# Mutating a nanobody against a tail assembly chaperone

The target is a tail assembly chaperone, or possibly one domain of it. Its binding site is mostly helical and mixes hydrophobic side chains with charged ones. The binder is a nanobody.

Target sequence: MANTNRRGANTTPEDDAASTTDEPDLDKATVELKWAGLTFTIPKRRGRWPVSALRDFARGRNYEAVVTLIGGEKPWQKLAEKCPTGDAFDEFLDYVRGVIEKECVL

Starting nanobody: QVQLVEYGGGSVQAGGYLRLSCVASGSVALINEVGWYRQAPGKERELVASITDGGITNYADSVKGRFTISRDNAKNTVYLQMNSLKPEDTAVYYCAATLLFDAGKDYWGQGTQVTVSS

All structures and binding effects described here come from prediction, not measurement. Numbering runs sequentially along each chain rather than by an antibody scheme.

At the start, the binder's CDR1 loop lies along target Arg46, Arg97, Ile100 and Glu101, and CDR2 forms a salt bridge with target Arg46. CDR3 reaches a patch around target Phe57, while framework Asn73 touches target Leu106. Each candidate mutates the running best, initially this starting nanobody. Below, residues belong to the binder unless marked as the target's.

## 1. Thr52Asp/Asp106Phe

Neither Thr52 in CDR2 nor Asp106 in CDR3 touches the target consistently. On this prediction, mutating both would make binding stronger, and the candidate becomes the running best.

The new side chains make no lasting contact either, although neighboring Asp53 now reaches target Leu54. The loops may settle differently, but the contacts do not clearly explain the gain.

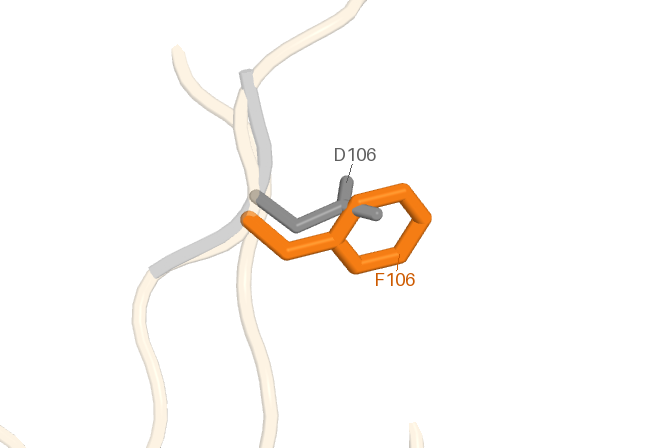
Asp106Phe has no target residue near enough to draw; close-ups show old side chains in gray, new ones in orange and target residues in blue. Each close-up shows one of several predicted models, with close polar atoms joined by dashes; the description keeps to bonds found in a majority of the models.

## 2. Ser27Ala/Val28Leu/Phe101Gln

Ser27 hydrogen-bonds to target Glu101, and Val28 grazes target Leu106. Phe101 nestles among target Phe57, Asn62, Val66, Arg97 and Ile100, with a backbone hydrogen bond to that asparagine.

This variant is predicted to lose much of its affinity, and it has no reliable placement on the target. Removing a hydrogen-bonding hydroxyl and putting an amide in a largely hydrophobic pocket could both contribute.

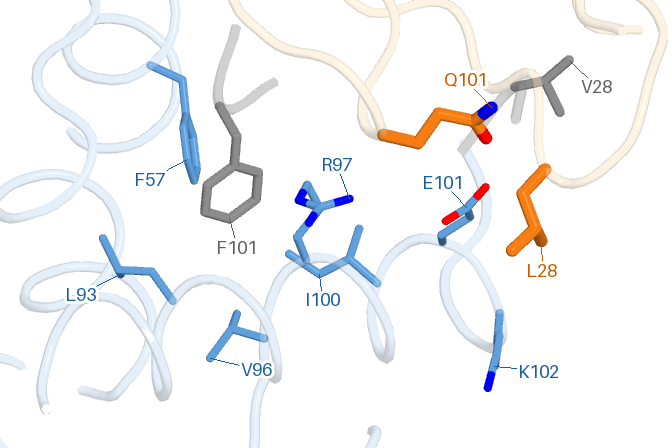
Phe101Gln and Val28Leu, overlaid on the earlier pose, with target Phe57, Arg97, Ile100 and Glu101.

## 3. Ala29Val/Ile31Gln/Phe101Trp

Ala29 and Ile31 make backbone hydrogen bonds to target Arg46, and Ala29 also touches target Glu101. Phe101 occupies the pocket beside target Phe57.

With these mutations introduced, predicted affinity falls sharply and the binding mode becomes uncertain. Tryptophan may be too large for the pocket, or the CDR1 changes may disturb the backbone that holds the arginine.

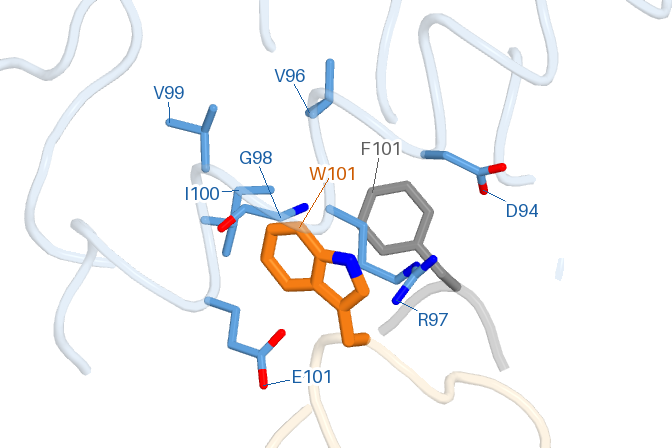
Phe101Trp, overlaid on the earlier pose, with target Val96, Arg97 and Ile100.

## 4. Ser27Phe/Leu30Lys/Leu100Phe

Ser27 bonds to target Glu101. Leu30 rests against target Arg97, Ile100 and Glu101, and Leu100 against target Arg46, Trp49 and Phe57.

On this prediction, the mutations would make binding much weaker, with no dependable pose. Leucine can cover the nonpolar stems of charged residues, a role that may suit lysine poorly. Both new rings also need extra room.

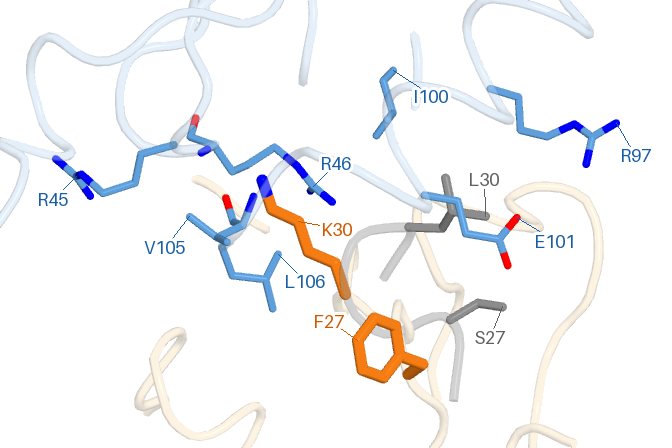
Ser27Phe and Leu30Lys, overlaid on the earlier pose, with target Arg46, Arg97, Ile100 and Glu101.

## 5. Ser27Asp/Ile31Leu/Leu100Ile/Ala103Leu

Ser27 bonds to target Glu101, and the Ile31 backbone to target Arg46. Leu100 meets target Arg46, Trp49 and Phe57, while Ala103 brushes target Phe57, Ala58 and Gly60. The variant is expected to lose considerable affinity.

Leu31 and Ile100 preserve their predecessors' contacts, Leu103 leans on target Gly60, and Ala29 gains target Cys104 and Val105. Asp27, however, puts a negative charge beside target Glu101. Trading a hydrogen bond for repulsion is a likely cause.

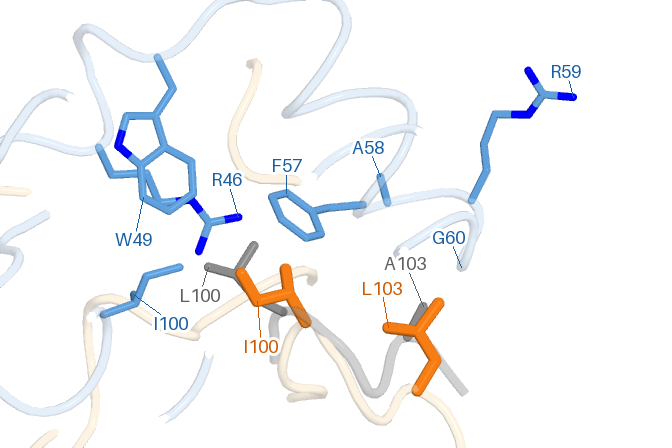
Leu100Ile and Ala103Leu with target Arg46, Trp49, Phe57 and Gly60.

## 6. Ser27Tyr/Leu30Tyr/Asn32Ser/Leu100Phe

Ser27 and Leu30 flank target Glu101, Asn32 touches target Ala58, and Leu100 lies against target Trp49 and Phe57.

With these mutations in place, modelled affinity drops steeply, and no trustworthy pose emerges. Aromatic rings may crowd an interface that fits smaller side chains.

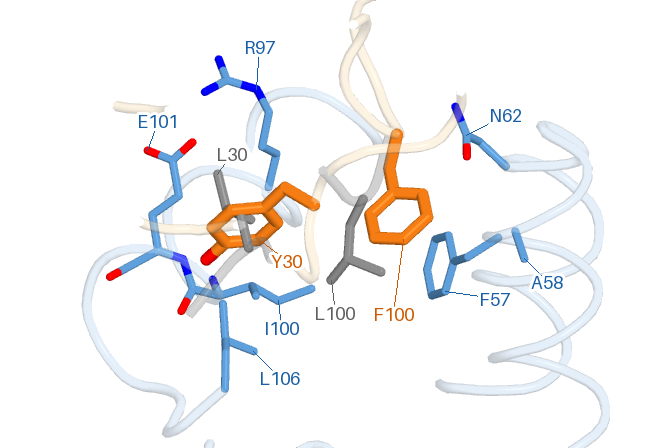
Leu100Phe and Leu30Tyr with target Phe57, Arg97, Ile100 and Glu101.

## 7. Ala29Ile/Ile31Leu/Phe101Tyr

The backbones of Ala29 and Ile31 hold target Arg46, while Phe101 sits between target Phe57 and Ile100.

On this prediction, binding would be far weaker, and the complex is poorly defined. Tyrosine adds only a hydroxyl, but burying one without a partner is costly. Branching at position 29 could also be responsible.

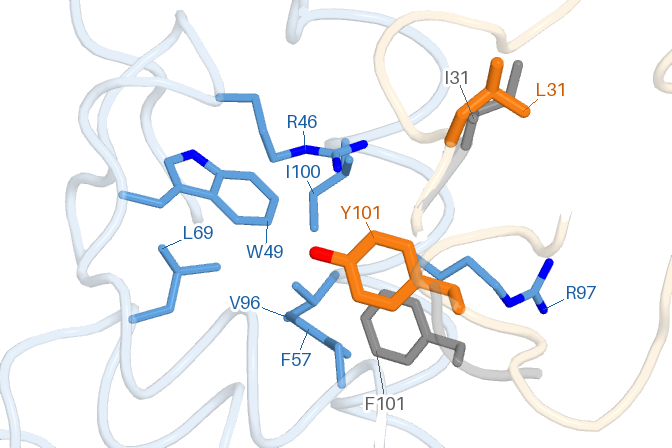
Phe101Tyr and Ile31Leu, overlaid on the earlier pose, with target Arg46, Trp49, Phe57 and Ile100.

## 8. Ser27Asp/Asp53Glu/Phe101Lys

Ser27 bonds to target Glu101, Asp53 pairs with target Arg46 and touches target Leu54, and Phe101 fills its pocket.

The variant is predicted to lose affinity heavily, and its docking is uncertain. Glu53 conserves the charge, so suspicion falls more on the acid at position 27 and on lysine entering a hydrophobic pocket bordered by target Arg97.

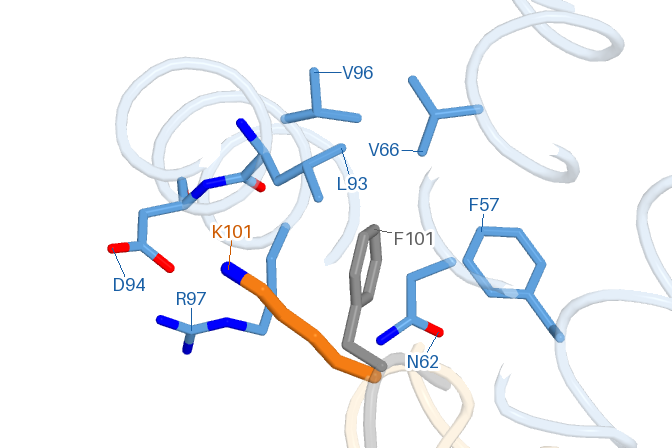
Phe101Lys, overlaid on the earlier pose, with target Phe57, Val66 and Arg97.

## 9. Asn32His/Gly54Val/Phe101His

Asn32 contacts target Ala58, Gly54 skims target Leu54, and Phe101 lies against target Phe57 and Val66.

With these changes, computed affinity falls a long way, leaving no credible pose. Histidine keeps a ring at position 101, but a smaller, more polar one that probably suits the pocket less well.

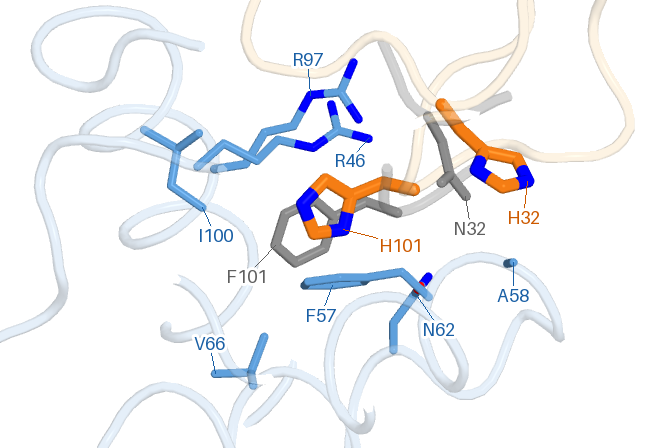
Phe101His and Asn32His with target Phe57, Ala58, Asn62 and Val66.

## 10. Ala29Leu/Asp53Arg/Gly54Ser/Phe101Ile

Ala29 and Asp53 both engage target Arg46, Gly54 grazes target Leu54, and Phe101 occupies the pocket.

On this prediction, the set would weaken binding greatly, and the nanobody cannot be placed reliably. Arg53 would bring a positive charge toward target Arg46, while isoleucine lacks phenylalanine's broad, flat face.

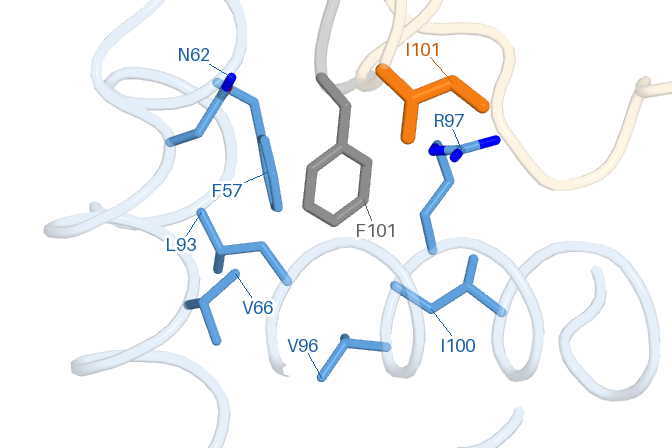
Phe101Ile, overlaid on the earlier pose, with target Phe57, Val66 and Ile100.

## 11. Val28Tyr/Ala29Leu/Ile31Asp/Asn32Met

In CDR1, Val28 brushes target Leu106, Ala29 and Ile31 bond to target Arg46, and Asn32 meets target Ala58.

This variant is expected to lose much of its affinity, with no settled binding mode. Although Phe101 is intact, so much change in one loop may displace the backbone groups that bind the arginine.

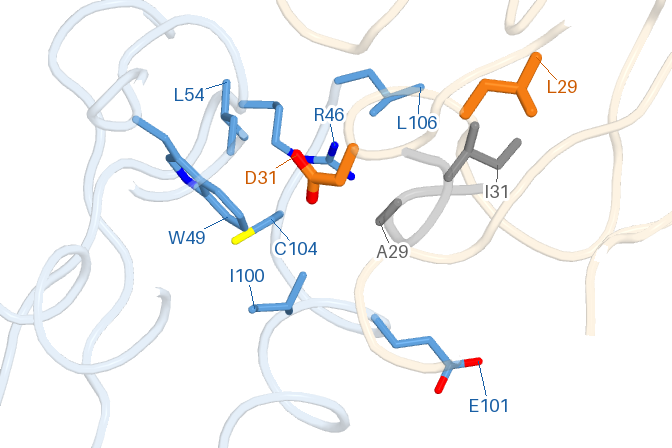
Ala29Leu and Ile31Asp, overlaid on the earlier pose, with target Arg46, Glu101 and Cys104.

## 12. Leu30Ile/Asp53Glu/Gly54Tyr/Phe101Lys

Leu30 and Phe101 share target Arg97 and Ile100, while Asp53 and Gly54 lie by target Leu54.

With these mutations introduced, predicted affinity falls sharply and the pose is unresolved. As in candidate 8, a charge in the pocket is a plausible cause, so little can be learned about the milder changes.

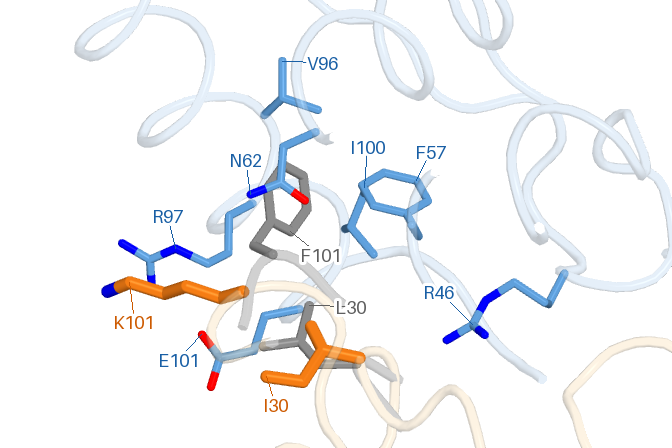
Phe101Lys and Leu30Ile, overlaid on the earlier pose, with target Phe57, Arg97 and Ile100.

## 13. Leu30Tyr/Asn32Gln/Asp53Tyr

Leu30 covers target Arg97, Ile100 and Glu101, Asn32 touches target Ala58, and Asp53 pairs with target Arg46.

On this prediction, binding would be much weaker, without a convincing pose. Every replacement is larger than the original, so crowding is a reasonable guess.

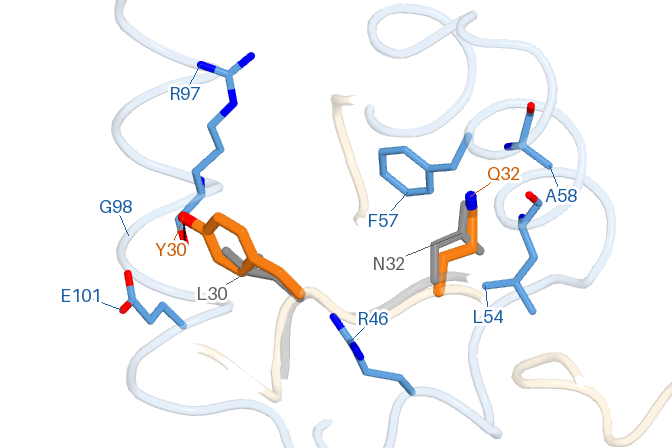
Leu30Tyr and Asn32Gln with target Ala58, Arg97 and Glu101.

## 14. Leu30Phe/Ile31Val/Leu100Asp/Phe101Pro

Leu30 rests on target Ile100, and Ile31 bonds to target Arg46. Leu100 and Phe101 both press against target Phe57.

The variant is predicted to suffer a large loss of affinity, and its position is uncertain. Aspartate and proline strip away much of CDR3's hydrophobic surface, and proline also constrains the backbone.

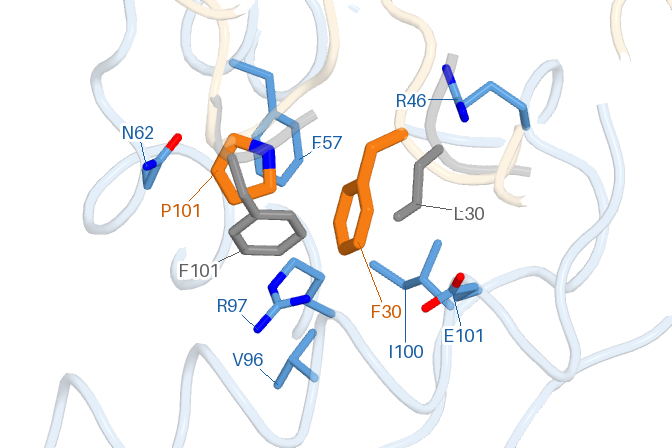
Leu30Phe and Phe101Pro, overlaid on the earlier pose, with target Phe57, Arg97 and Ile100.

## 15. Ser27Phe/Ile31Gln/Asn32Phe

Ser27 bonds to target Glu101, Ile31 to target Arg46, and Asn32 lies against target Ala58.

With this trio introduced, modelled affinity drops steeply and no firm pose appears. Phe27 cannot make serine's side-chain hydrogen bond, and replacing the hydrophobic Ile31 may unsettle the loop.

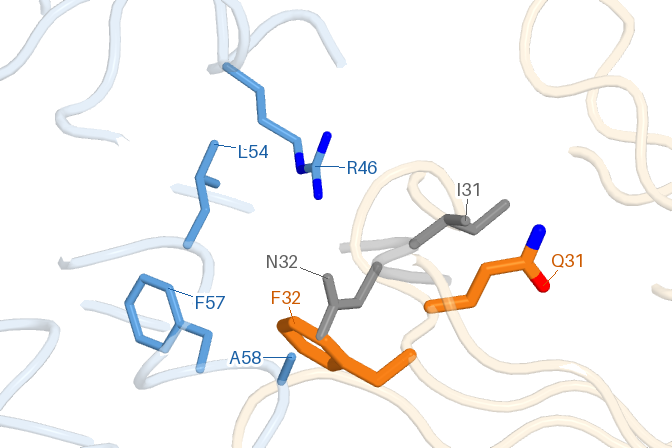
Asn32Phe and Ile31Gln with target Arg46, Leu54, Phe57 and Ala58.

## 16. Asp53Met/Ile56Val/Leu100Ile/Ala103Leu

Asp53 forms a salt bridge with target Arg46 and touches target Leu54, while Ile56 has no regular partner. Leu100 meets target Arg46, Trp49 and Phe57, and Ala103 skims the region around target Ala58. On this prediction, the mutations would make binding stronger, and the candidate becomes the running best.

Met53 gives up the salt bridge but spans target Arg46, Leu54 and Ala58. Ile100 keeps only target Trp49 and Phe57, Leu103 touches lightly, and Val56 stays clear. Val28 settles against target Leu106 and Ala29 against target Cys104 and Val105, while Phe101 loses its backbone hydrogen bond.

Added nonpolar contact plausibly outweighs the lost polar bonds. Candidate 5 shares both CDR3 mutations, which suggests that its loss comes from Ser27Asp or Ile31Leu.

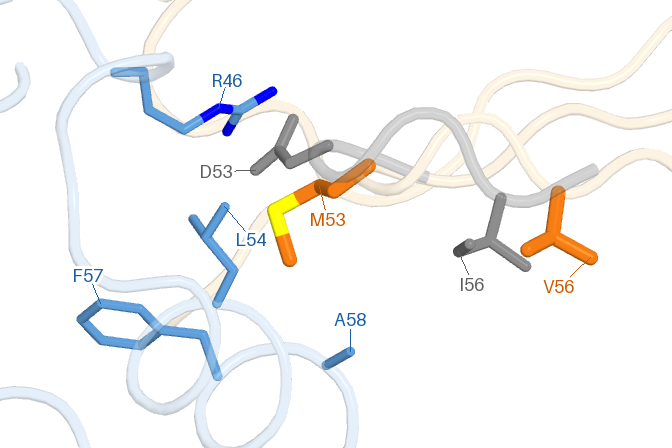
Asp53Met and Ile56Val with target Arg46, Leu54, Phe57 and Ala58.

## 17. Asn32Ala/Gly54Ala/Gly104Ser

In the running best, Asn32 only grazes target Ala58, and neither glycine has a consistent partner. The variant is predicted to gain affinity, and all its mutations are carried forward.

Ala54 now rests against target Leu54 and Arg55, while Ala32 and Ser104 make no lasting contact. Asp52 reaches target Ala58, although Ile100 loses target Trp49 and framework Arg71 comes near the like-charged target Arg46. The new methyl at position 54 may fill a small gap, and replacing glycines may stiffen the loops, but neither effect is isolated.

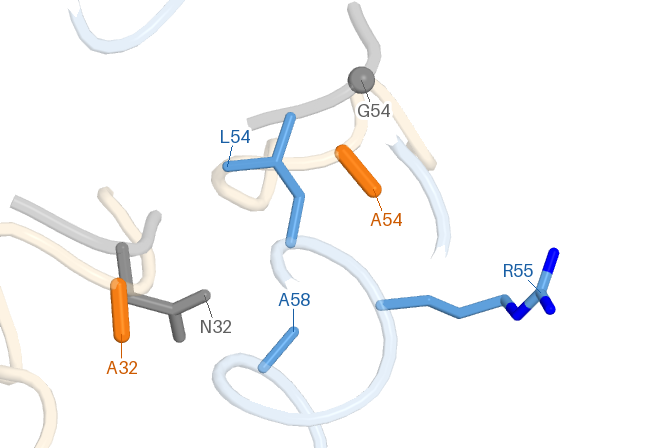
Gly54Ala and Asn32Ala with target Leu54, Arg55 and Ala58.

## 18. Ala29Met/Ala54Tyr/Ile100Met/Phe101Leu

Ala29 bonds to target Arg46 and touches target Cys104 and Val105. Ala54 meets target Leu54 and Arg55, Ile100 contacts target Phe57, and Phe101 fills the pocket. With these mutations introduced, predicted affinity falls sharply, so the running best stands.

The pose shifts. Met29 spreads onto target Ile100 and Leu106, Tyr54 exchanges target Leu54 for Val51, and Met100 reaches target Trp49. Leu101 gains target Leu93 and Val96, plus backbone hydrogen bonds to target Asn62 and Arg97, but leaves target Ile100. Val28 and Asn73 both lose target Leu106. The contacts alone do not explain so large a loss, though the shifted fit may be poorer.

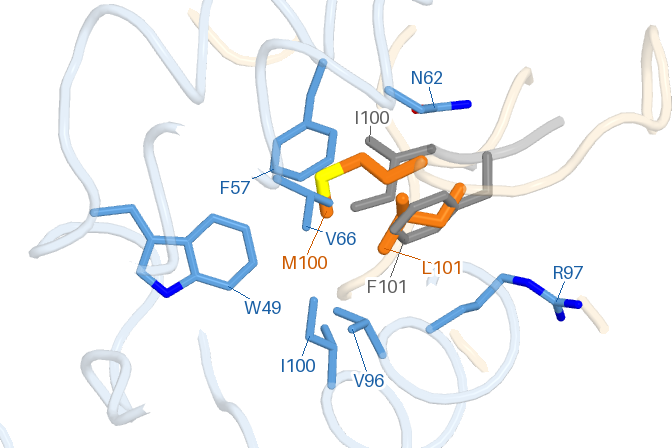
Phe101Leu and Ile100Met with target Trp49, Phe57, Val66 and Ile100.

## The resulting design

The overall best is candidate 17, which also carries the mutations of candidates 1 and 16. It is predicted to bind far more strongly than the starting nanobody, with a confidently modelled interface.

Final sequence: QVQLVEYGGGSVQAGGYLRLSCVASGSVALIAEVGWYRQAPGKERELVASIDMAGVTNYADSVKGRFTISRDNAKNTVYLQMNSLKPEDTAVYYCAATLIFDLSKFYWGQGTQVTVSS

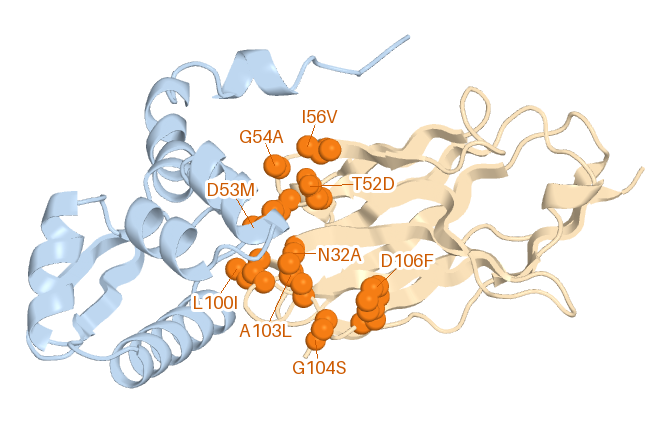
The final complex, with the target in pale blue, the binder in pale orange and side chains that differ from the start as orange spheres.

## What this target wants from a binder

The predictions favor phenylalanine at binder position 101, among target Phe57, Asn62, Val66, Arg97 and Ile100. Every candidate that replaces it fares much worse, though always with other mutations present. Beside it, position 100 suits leucine or isoleucine against target Phe57.

In CDR1, they favor Ser27 for its hydrogen bond to target Glu101, Val28 against target Leu106, and Leu30 across target Arg97, Ile100 and Glu101. A small Ala29 and hydrophobic Ile31 accompany the backbone hydrogen bonds to target Arg46.

In CDR2, they favor nonpolar contact: flexible Met53 across target Arg46, Leu54, Phe57 and Ala58, and compact Ala54 against target Leu54 and Arg55. The starting salt bridge appears dispensable.

On these predictions, a binder should avoid an acid beside target Glu101, polar or charged side chains in the phenylalanine pocket, and added bulk along CDR1.